Designing a minibinder against an EthD domain-containing protein

The target was an EthD domain-containing protein from the fungal order Pleosporales, and the sequence used may represent a single domain of it. Its binding site combined helical residues (W43, L87, S91, T94, K95, V98, E99), a strand (V107, I108, W109) and loops (H17 to E19 and S102 to P106).

Target sequence: MSSTSKIAAVVAYPSQHPESGAKLTFDMDYYLASHMPMIERAWGPYGLKSWSINTFADPSPLTGTTPPYLVQTTCYFDSVDNLKIALEKGSEQTKPDVEKFSNVFPVIWVGEVGSSNVLVGPDEGTAQA

Starting binder, 63 residues: QSLREQLRERIQRFIRRAKAGEPFSPAELDEALQALLAFKIFAGDLTDEEERFFEIFAELARR

Backbone model:
């Protein structure tokens, strides 16, 4: 059987608090060592398949400015129904934890996983064992 | 004031505006919906009234 995740729940932490303007402080060590394992336990039974984290350069190397978000976690599910159940039933365990690593609540968006490709270098595209 | 209390107060300000009949721009509706969603997922339980206004704001945004 193959597992194909079709839904991305994108959780993004703003660079500034929306009310106070305070700069984001984010404890990545706690997030990786404690929060994400908690998310796996809480949402895994309800269809969380995988997750990834991006951190964004501040300042941006392209503009020299602060991006609007600094940390993004994408959580992958097979369906919107799985995501909704995970949010409804799994989030009780995780809600008190956000304040332990972030001074700003994240935003969340839902998207469909799109197409992708991995480009292989000119001399490596035919090498297979 | 905790981060959770700050977010709830922001939500309550949106609700008070709606009860007072104040108009909302599309951007303001999005802000209200995002605050409610963030609370529901990351902060705590919404009250029955907050849930009702979550649906009201969502309905307005769909128009």
């Amino acid at each position: 059987m193959s597992s194909t995740s079709k839904i991305a729940a994108v959780v993004a932490y703003p660079s500034q608090h929306p009310e106070s303007g305070a700069k984001l402080t984010f404890d990545m060590d706690y997030y990786l060592a404690s929060h994400m394992p908690m998310i796996e336990r809480a949402w895994g039974p309800y269809g969380l398949k995988s997750w990834s984290i991006n951190t964004f350069a501040d300042p941006s190397p392209l503009t020299g400015t602060t991006p609007p978000y600094l940390v993004q976690t994408t959580c992958y599910f097979d369906s919107v129904d799985n995501l909704k159940i995970a949010l409804e039933k799994g989030s009780e365990q995780t809600k008190p934890d956000v304040e332990k690593f972030s001074n700003v609540f994240p935003v969340i968006w839902v998207g469909e996983v799109g197409s992708s490709n991995v480009l292989v270098g000119p001399d490596e595209g035919t090498a297979q064992a | 004031q905790s981060l959770r209390e700050q977010l709830r107060e922001r939500i309550q300000r949106f609700i008070r505006r709606a009860k007072a009949g104040e108009p909302f721009s599309p951007a303001e509706l999005d802000e209200a919906l995002q605050a409610l969603l963030a609370f529901k997922i990351f902060a705590g339980d919404l009250t029955d009234e907050e849930e009702r206004f979550f649906e009201i704001f969502a309905e307005l945004a769909r128009r």

The starting binder faced this site with its first two helices and the loop after the second. Each trial made one or more replacements in the best design so far, called the reference, and was compared with it. All structures and outcomes here were computed by structure prediction, and none was measured in an assay. Replacements always refer to the binder, and target residues are identified as such.

Trial 1. A38R, F42M and G44A together were predicted to bind far worse. In helix 2, F42 had rested against the target's V11, V98, F105, P106 and I108, while A38 grazed its P106. The backbone of G44, in the following loop, had hydrogen-bonded to target K95. The variant could not be placed reliably on the target. Losing an aromatic ring and bringing a charge to a nonpolar surface were both plausible costs, but the replacements could not be judged separately.

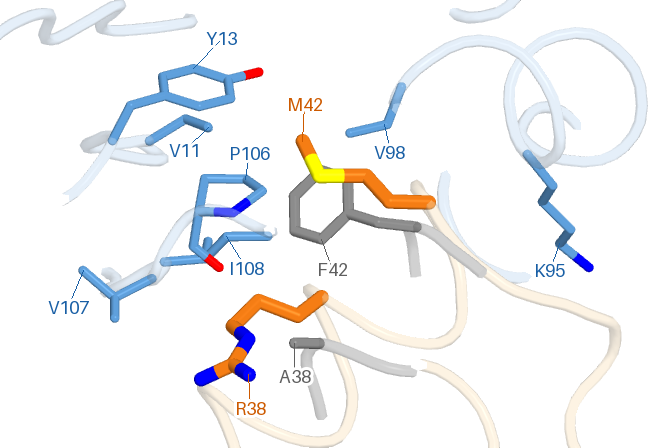
F42M and A38R near target V11, V98, P106 and I108, with old side chains in gray, new ones in orange and target residues in blue. Each close-up shows one of several predicted models, with close polar atoms joined by dashes; some don't hold up in repeat predictions, and the text doesn't count them.

Trial 2. L7Q left predicted binding about the same, and the reference was kept. Glutamine at this helix 1 position lay against target F105, as leucine had. Elsewhere, gains such as a backbone hydrogen bond between binder I41 and target T94 came with the loss of those from binder K40 and G44 to target K95. Position 7 apparently did not need a strictly nonpolar side chain.

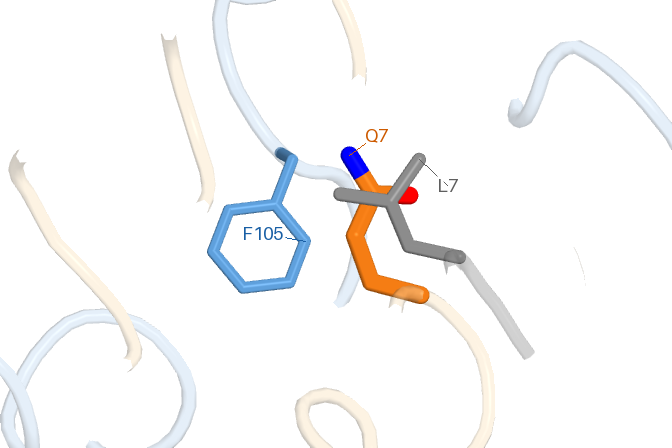
L7Q beside target F105.

Trial 3. The calculation disfavored R10K with F42V. R10, in helix 1, had formed a salt bridge with target E19, and F42 had covered the nonpolar patch around target F105. No dependable model of the new complex emerged. Lysine preserved the charge, whereas valine removed much of the bulk at 42, which made F42V the likelier cause, though it was not tested alone.

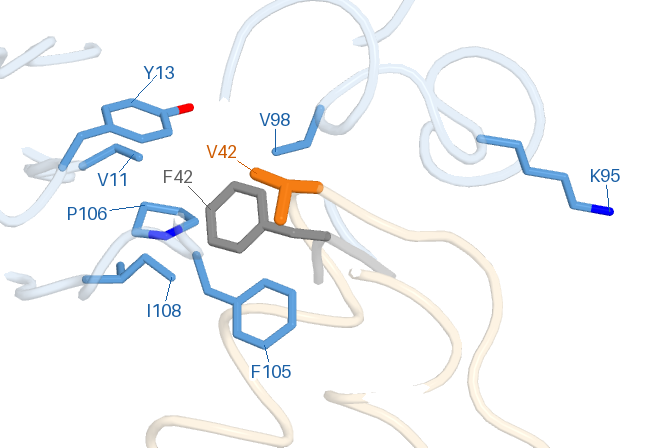
F42V with target V11, V98, F105, P106 and I108.

Trial 4. The variant carrying L3K, R13Y and Q34L was expected to be a much weaker binder. L3, near the start of helix 1, had nestled against target E99, N103, V104 and F105. R13 had paired with the charge of target E19, and Q34 in helix 2 had leaned on target W109. Each changed chemical character, and the variant's position on the target was too uncertain to show which mattered most.

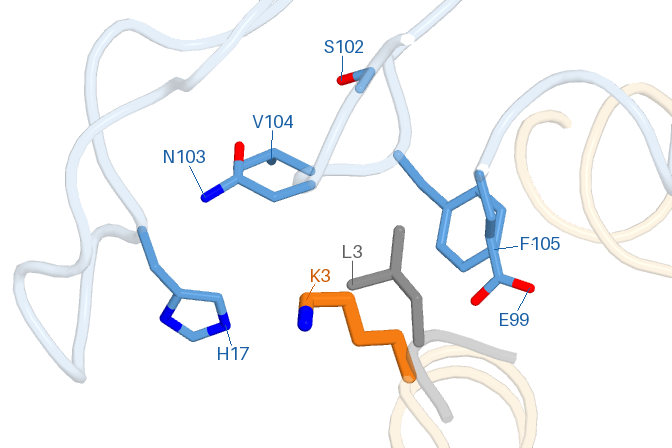
L3K among target E99, N103, V104 and F105.

Trial 5. L7P was predicted to bind worse. Proline still touched target F105, and binder R4 gained a salt bridge to target E99, but binder L3 lost contact with target V104. Proline lacks the backbone NH that a helix uses for hydrogen bonding, so it may have distorted helix 1 and shifted L3.

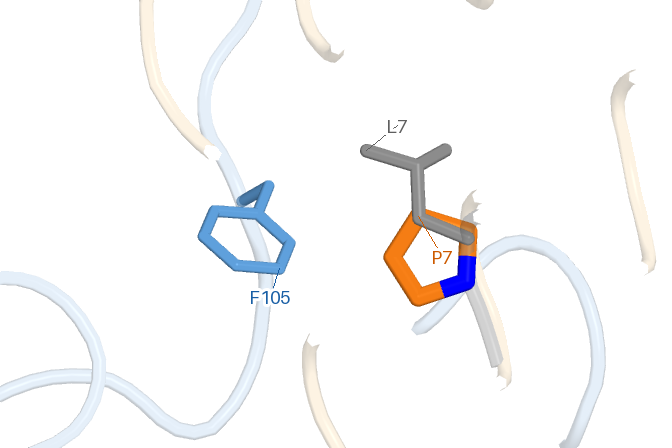
L7P next to target F105.

Trial 6. L3R combined with F42Y was strongly disfavored. Both original side chains had lain against target F105 and its neighbors, and the variant had no trustworthy bound arrangement. Arginine put a long, charged side chain in place of a compact nonpolar one, while tyrosine added only a hydroxyl group to the ring. As in trial 4, a positive charge at position 3 accompanied a large loss, without being isolated as its cause.

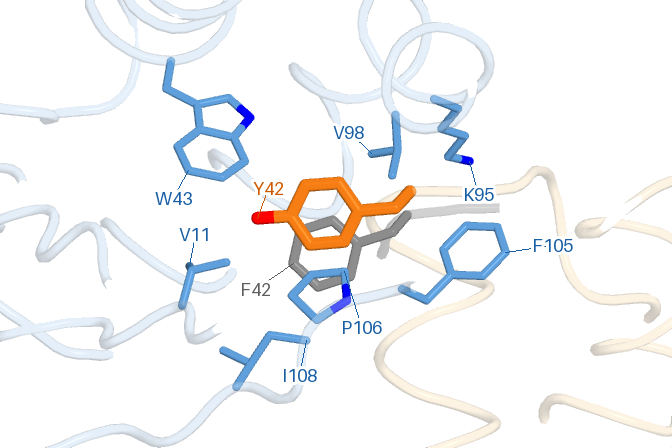
F42Y with target V11, W43, V98, F105 and P106.

Trial 7. With L3V and L37I, the design was expected to be a weaker binder. V3 kept contact with target E99, N103 and F105, but lost V104 and the backbone hydrogen bond to E99. In helix 2, I37 only brushed target I108, against which leucine had sat firmly. New polar contacts from binder R4 and I41 did not compensate. Both replacements stayed nonpolar, which suggested that reach and shape mattered too.

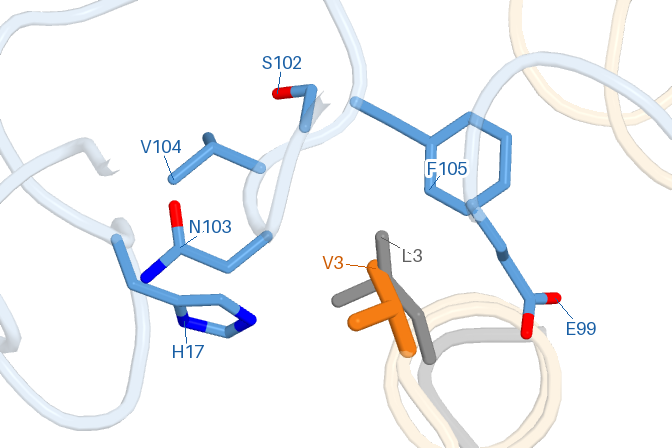
L3V near target E99, N103, V104 and F105.

Trial 8. A38I with F42Y was predicted to bind better, and this design became the reference. Where alanine had only grazed target P106, I38 lay along target F105, P106, V107 and I108. Y42 kept target V98, F105 and P106, gave up V11 and I108, and gained T94. The backbone hydrogen bonds from binder K40 and G44 to target K95 disappeared, and one formed between binder I41 and target T94. Isoleucine probably filled space that alanine had left empty, although the gain belonged to the pair. The result also showed that tyrosine could be accommodated at 42, at least beside I38.

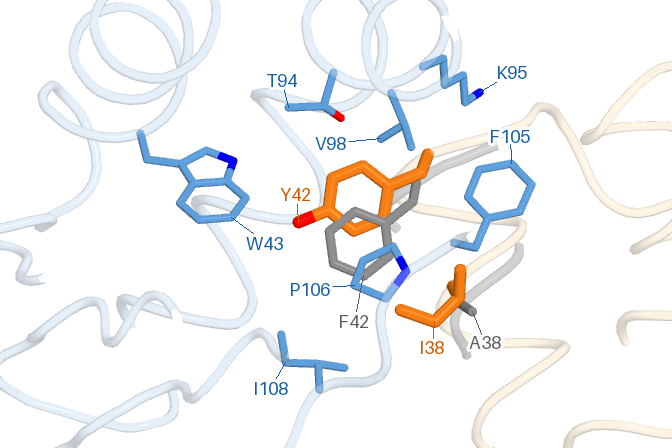
F42Y and A38I with target T94, V98, F105, P106 and I108.

Trial 9. I41L alone made the design a much weaker binder in the prediction. Like isoleucine, leucine at this helix 2 position touched target L87 and kept the backbone hydrogen bond to target T94, so the contacts did not explain the loss. The two side chains are the same size but branch at different carbons, and a close fit may have depended on that difference.

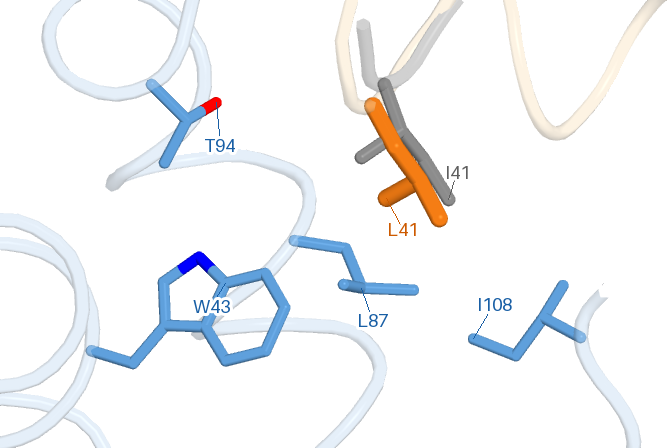
I41L with target W43, L87, T94 and I108.

Trial 10. L7E, A27E and E51R were together neither favored nor disfavored, so the reference stood. E7 still lay against target F105, though binder Q6 lost its hydrogen bond to target H17. Positions 27 in helix 2 and 51 in helix 3 had no lasting contact with the target before or after. Position 7 again seemed tolerant, this time of a charge.

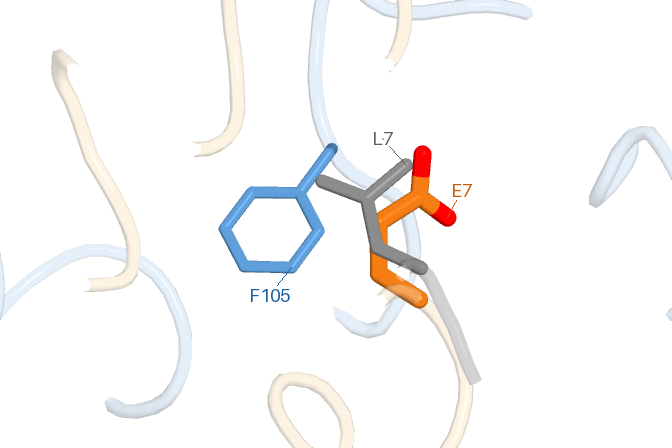
L7E beside target F105.

Trial 11. The pair R4H and Q34K was predicted to bind worse. H4, in helix 1, kept the backbone hydrogen bond to target E99 and added another to the same residue. In the reference, Q34 had hydrogen-bonded to the backbone of target I108 and rested on target W109, whereas K34 lost the bond and scarcely reached W109. An amide is well suited to pairing with exposed strand backbone, so Q34K was the more plausible source of the loss.

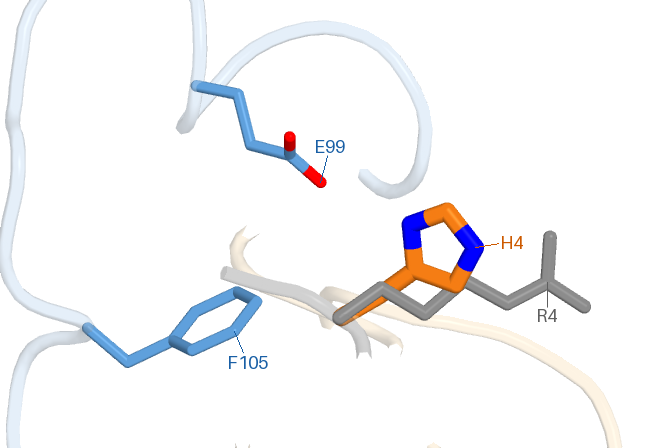
R4H near target E99 and F105.

Trial 12. A43D was disfavored by the calculation. At this position late in helix 2, aspartate touched target F105 just as alanine had, but the neighboring binder Y42 lost its contacts with target T94 and F105. A carboxylate is a poor partner for an aromatic face, and accommodating it may have displaced the tyrosine.

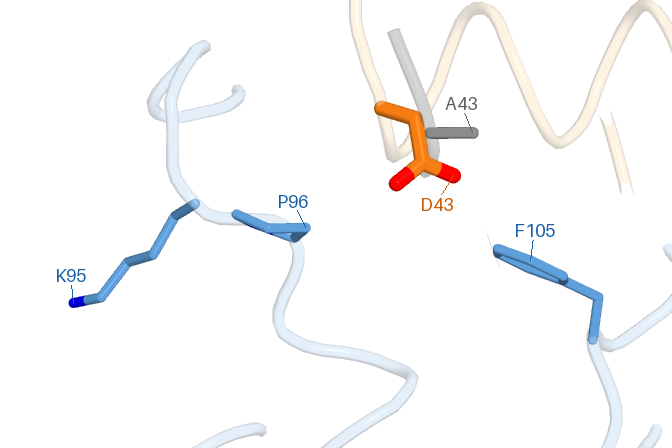
A43D with target K95, P96 and F105.

Trial 13. L37H and I38E together were expected to give a far weaker binder. L37 had covered target I108, and I38 the target stretch from F105 to I108. The prediction did not settle on a credible complex for the variant. Burying polar or charged groups costs them their interactions with water, and this largely nonpolar surface probably offered little in return.

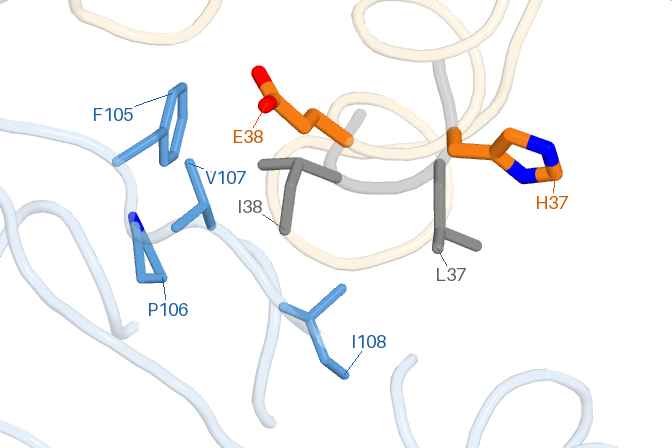
I38E and L37H along target F105, P106, V107 and I108.

Trial 14. The calculation strongly disfavored L3V with I38M. L3 and I38 had both met target F105, from different helices, and the variant could not be positioned with any certainty. Valine had shown a shorter reach in trial 7, and flexible methionine may have fitted less snugly than isoleucine. Their separate costs remained unknown.

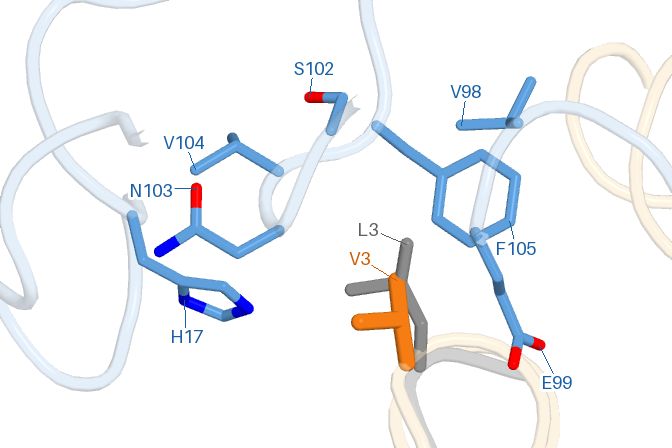
L3V with target V98, E99, N103, V104 and F105.

Trial 15. D30Q was predicted to bind better and was carried into the new reference. Neither residue at this helix 2 position made a persistent contact with the target, so the contacts offered no explanation. Glutamine generally suits a helix better than aspartate, and the replacement also removed a negative charge. Either could have helped indirectly.

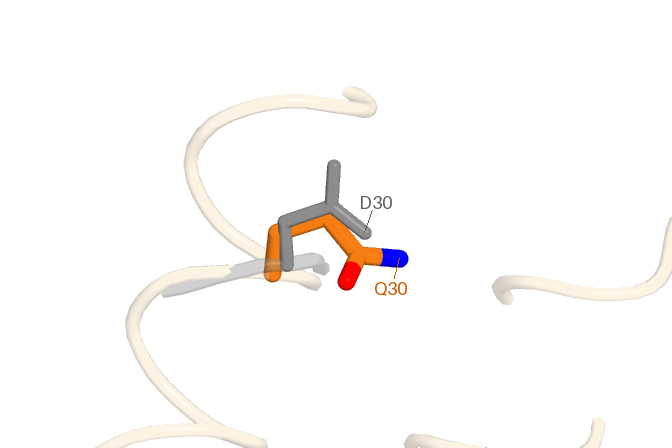
D30Q, with no target residue close enough to be drawn.

Trial 16. R10Y gave a design expected to be a weaker binder. R10 had lain against target P18 and E19 and formed a salt bridge with E19. Tyrosine kept only the simple contact with E19. Because this was the sole replacement, it was good evidence that this target loop suited a long, positively charged side chain.

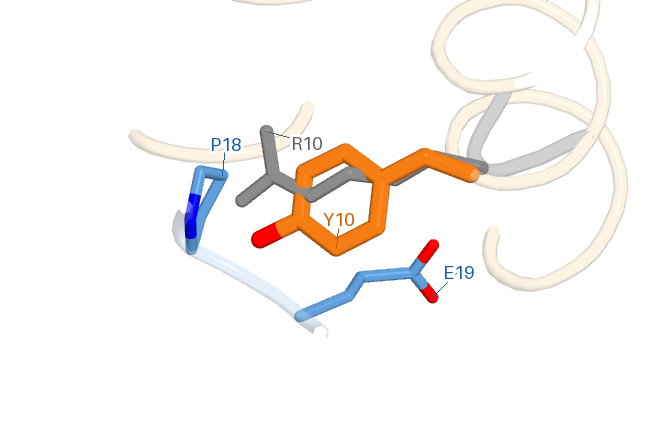
R10Y beside target P18 and E19.

Trial 17. L3A with D45S was predicted to bind worse. A3 still touched target E99 and F105, and its backbone hydrogen-bonded to E99, but it no longer reached N103 or V104. In the loop after helix 2, serine gave up the salt bridge from D45 to target K95 and only skimmed that residue. Added contacts from binder R4 and Q6 did not make up the difference, and either replacement could have contributed.

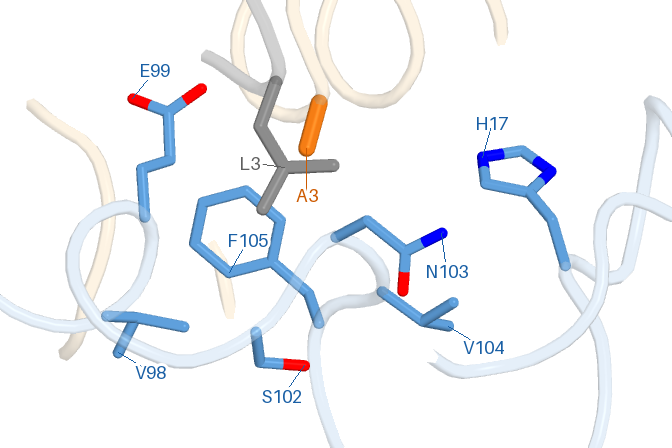
L3A among target E99, N103, V104 and F105.

Trial 18. The combination of L7M and R10N was disfavored. M7 maintained the contact with target F105. N10, shorter than arginine and neutral, still touched target E19 but lost both the salt bridge and the contact with target P18. This repeated the pattern of trial 16 and pointed to position 10 as the likelier cause.

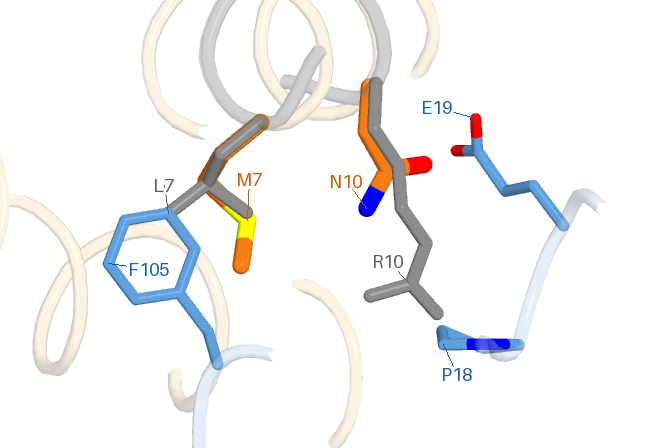
R10N and L7M with target P18, E19 and F105.

Trial 19. L7Q, E9A and Y42F together were favored by the calculation, and this design became the reference. Q7 remained against target F105, and position 9 in helix 1 had no stable target contact as either residue. F42 kept the tyrosine's contacts with target T94, V98, F105 and P106 and added target W43. Without the hydroxyl, the ring may have settled better into its nonpolar surroundings, while alanine may have steadied helix 1. L7Q had made little difference in trial 2, but none of the three was isolated here.

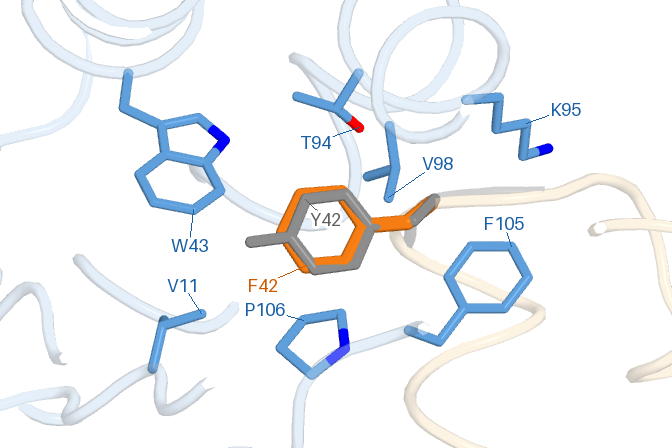
Y42F with target W43, T94, V98, F105 and P106.

The design from trial 19 was the best overall. It was predicted to bind far better than the starting binder, and its interface was modelled with confidence. It carried L7Q, E9A, D30Q and A38I, with position 42 back at its original phenylalanine.

Final binder: QSLREQQRARIQRFIRRAKAGEPFSPAELQEALQALLIFKIFAGDLTDEEERFFEIFAELARR

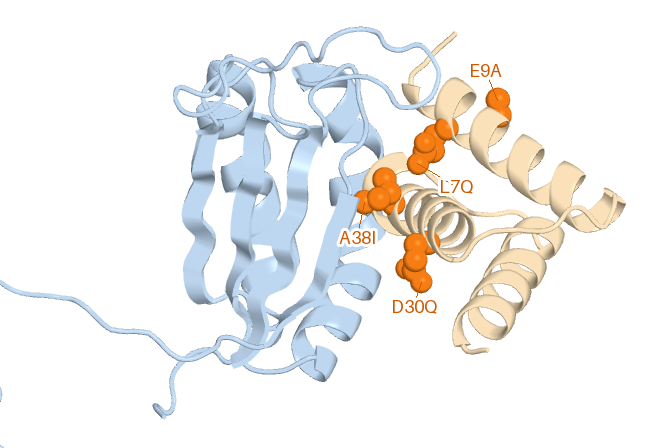
The whole final complex, with the target in pale blue, the binder in pale orange and the side chains that differ from the start as orange spheres.

For this target, the predictions favored a closely fitted nonpolar core from helix 2. Binder I38 lay along target F105 to I108, an aromatic ring at 42 (phenylalanine in the best design) sat by target V98, F105 and P106, and L37 covered target I108. Isoleucine at 41 met target L87, and small, nonpolar A43 met target F105. From helix 1, L3 reached target N103 to F105, and every variant that replaced it was disfavored, though always in company with other replacements.

Around that core, the favored designs kept binder R10 and R13 for salt bridges to target E19, Q34 for the backbone of target I108, and D45 for target K95. Position 7 tolerated polar side chains, and glutamine was preferred to aspartate at 30 despite making no steady contact. The calculations argued against proline at 7, loss of arginine at 10, aspartate at 43 and especially leucine at 41. With less certainty, since these came in combinations, they also argued against charged or shorter side chains at 3, polar ones at 37 and 38, and nonaromatic ones at 42.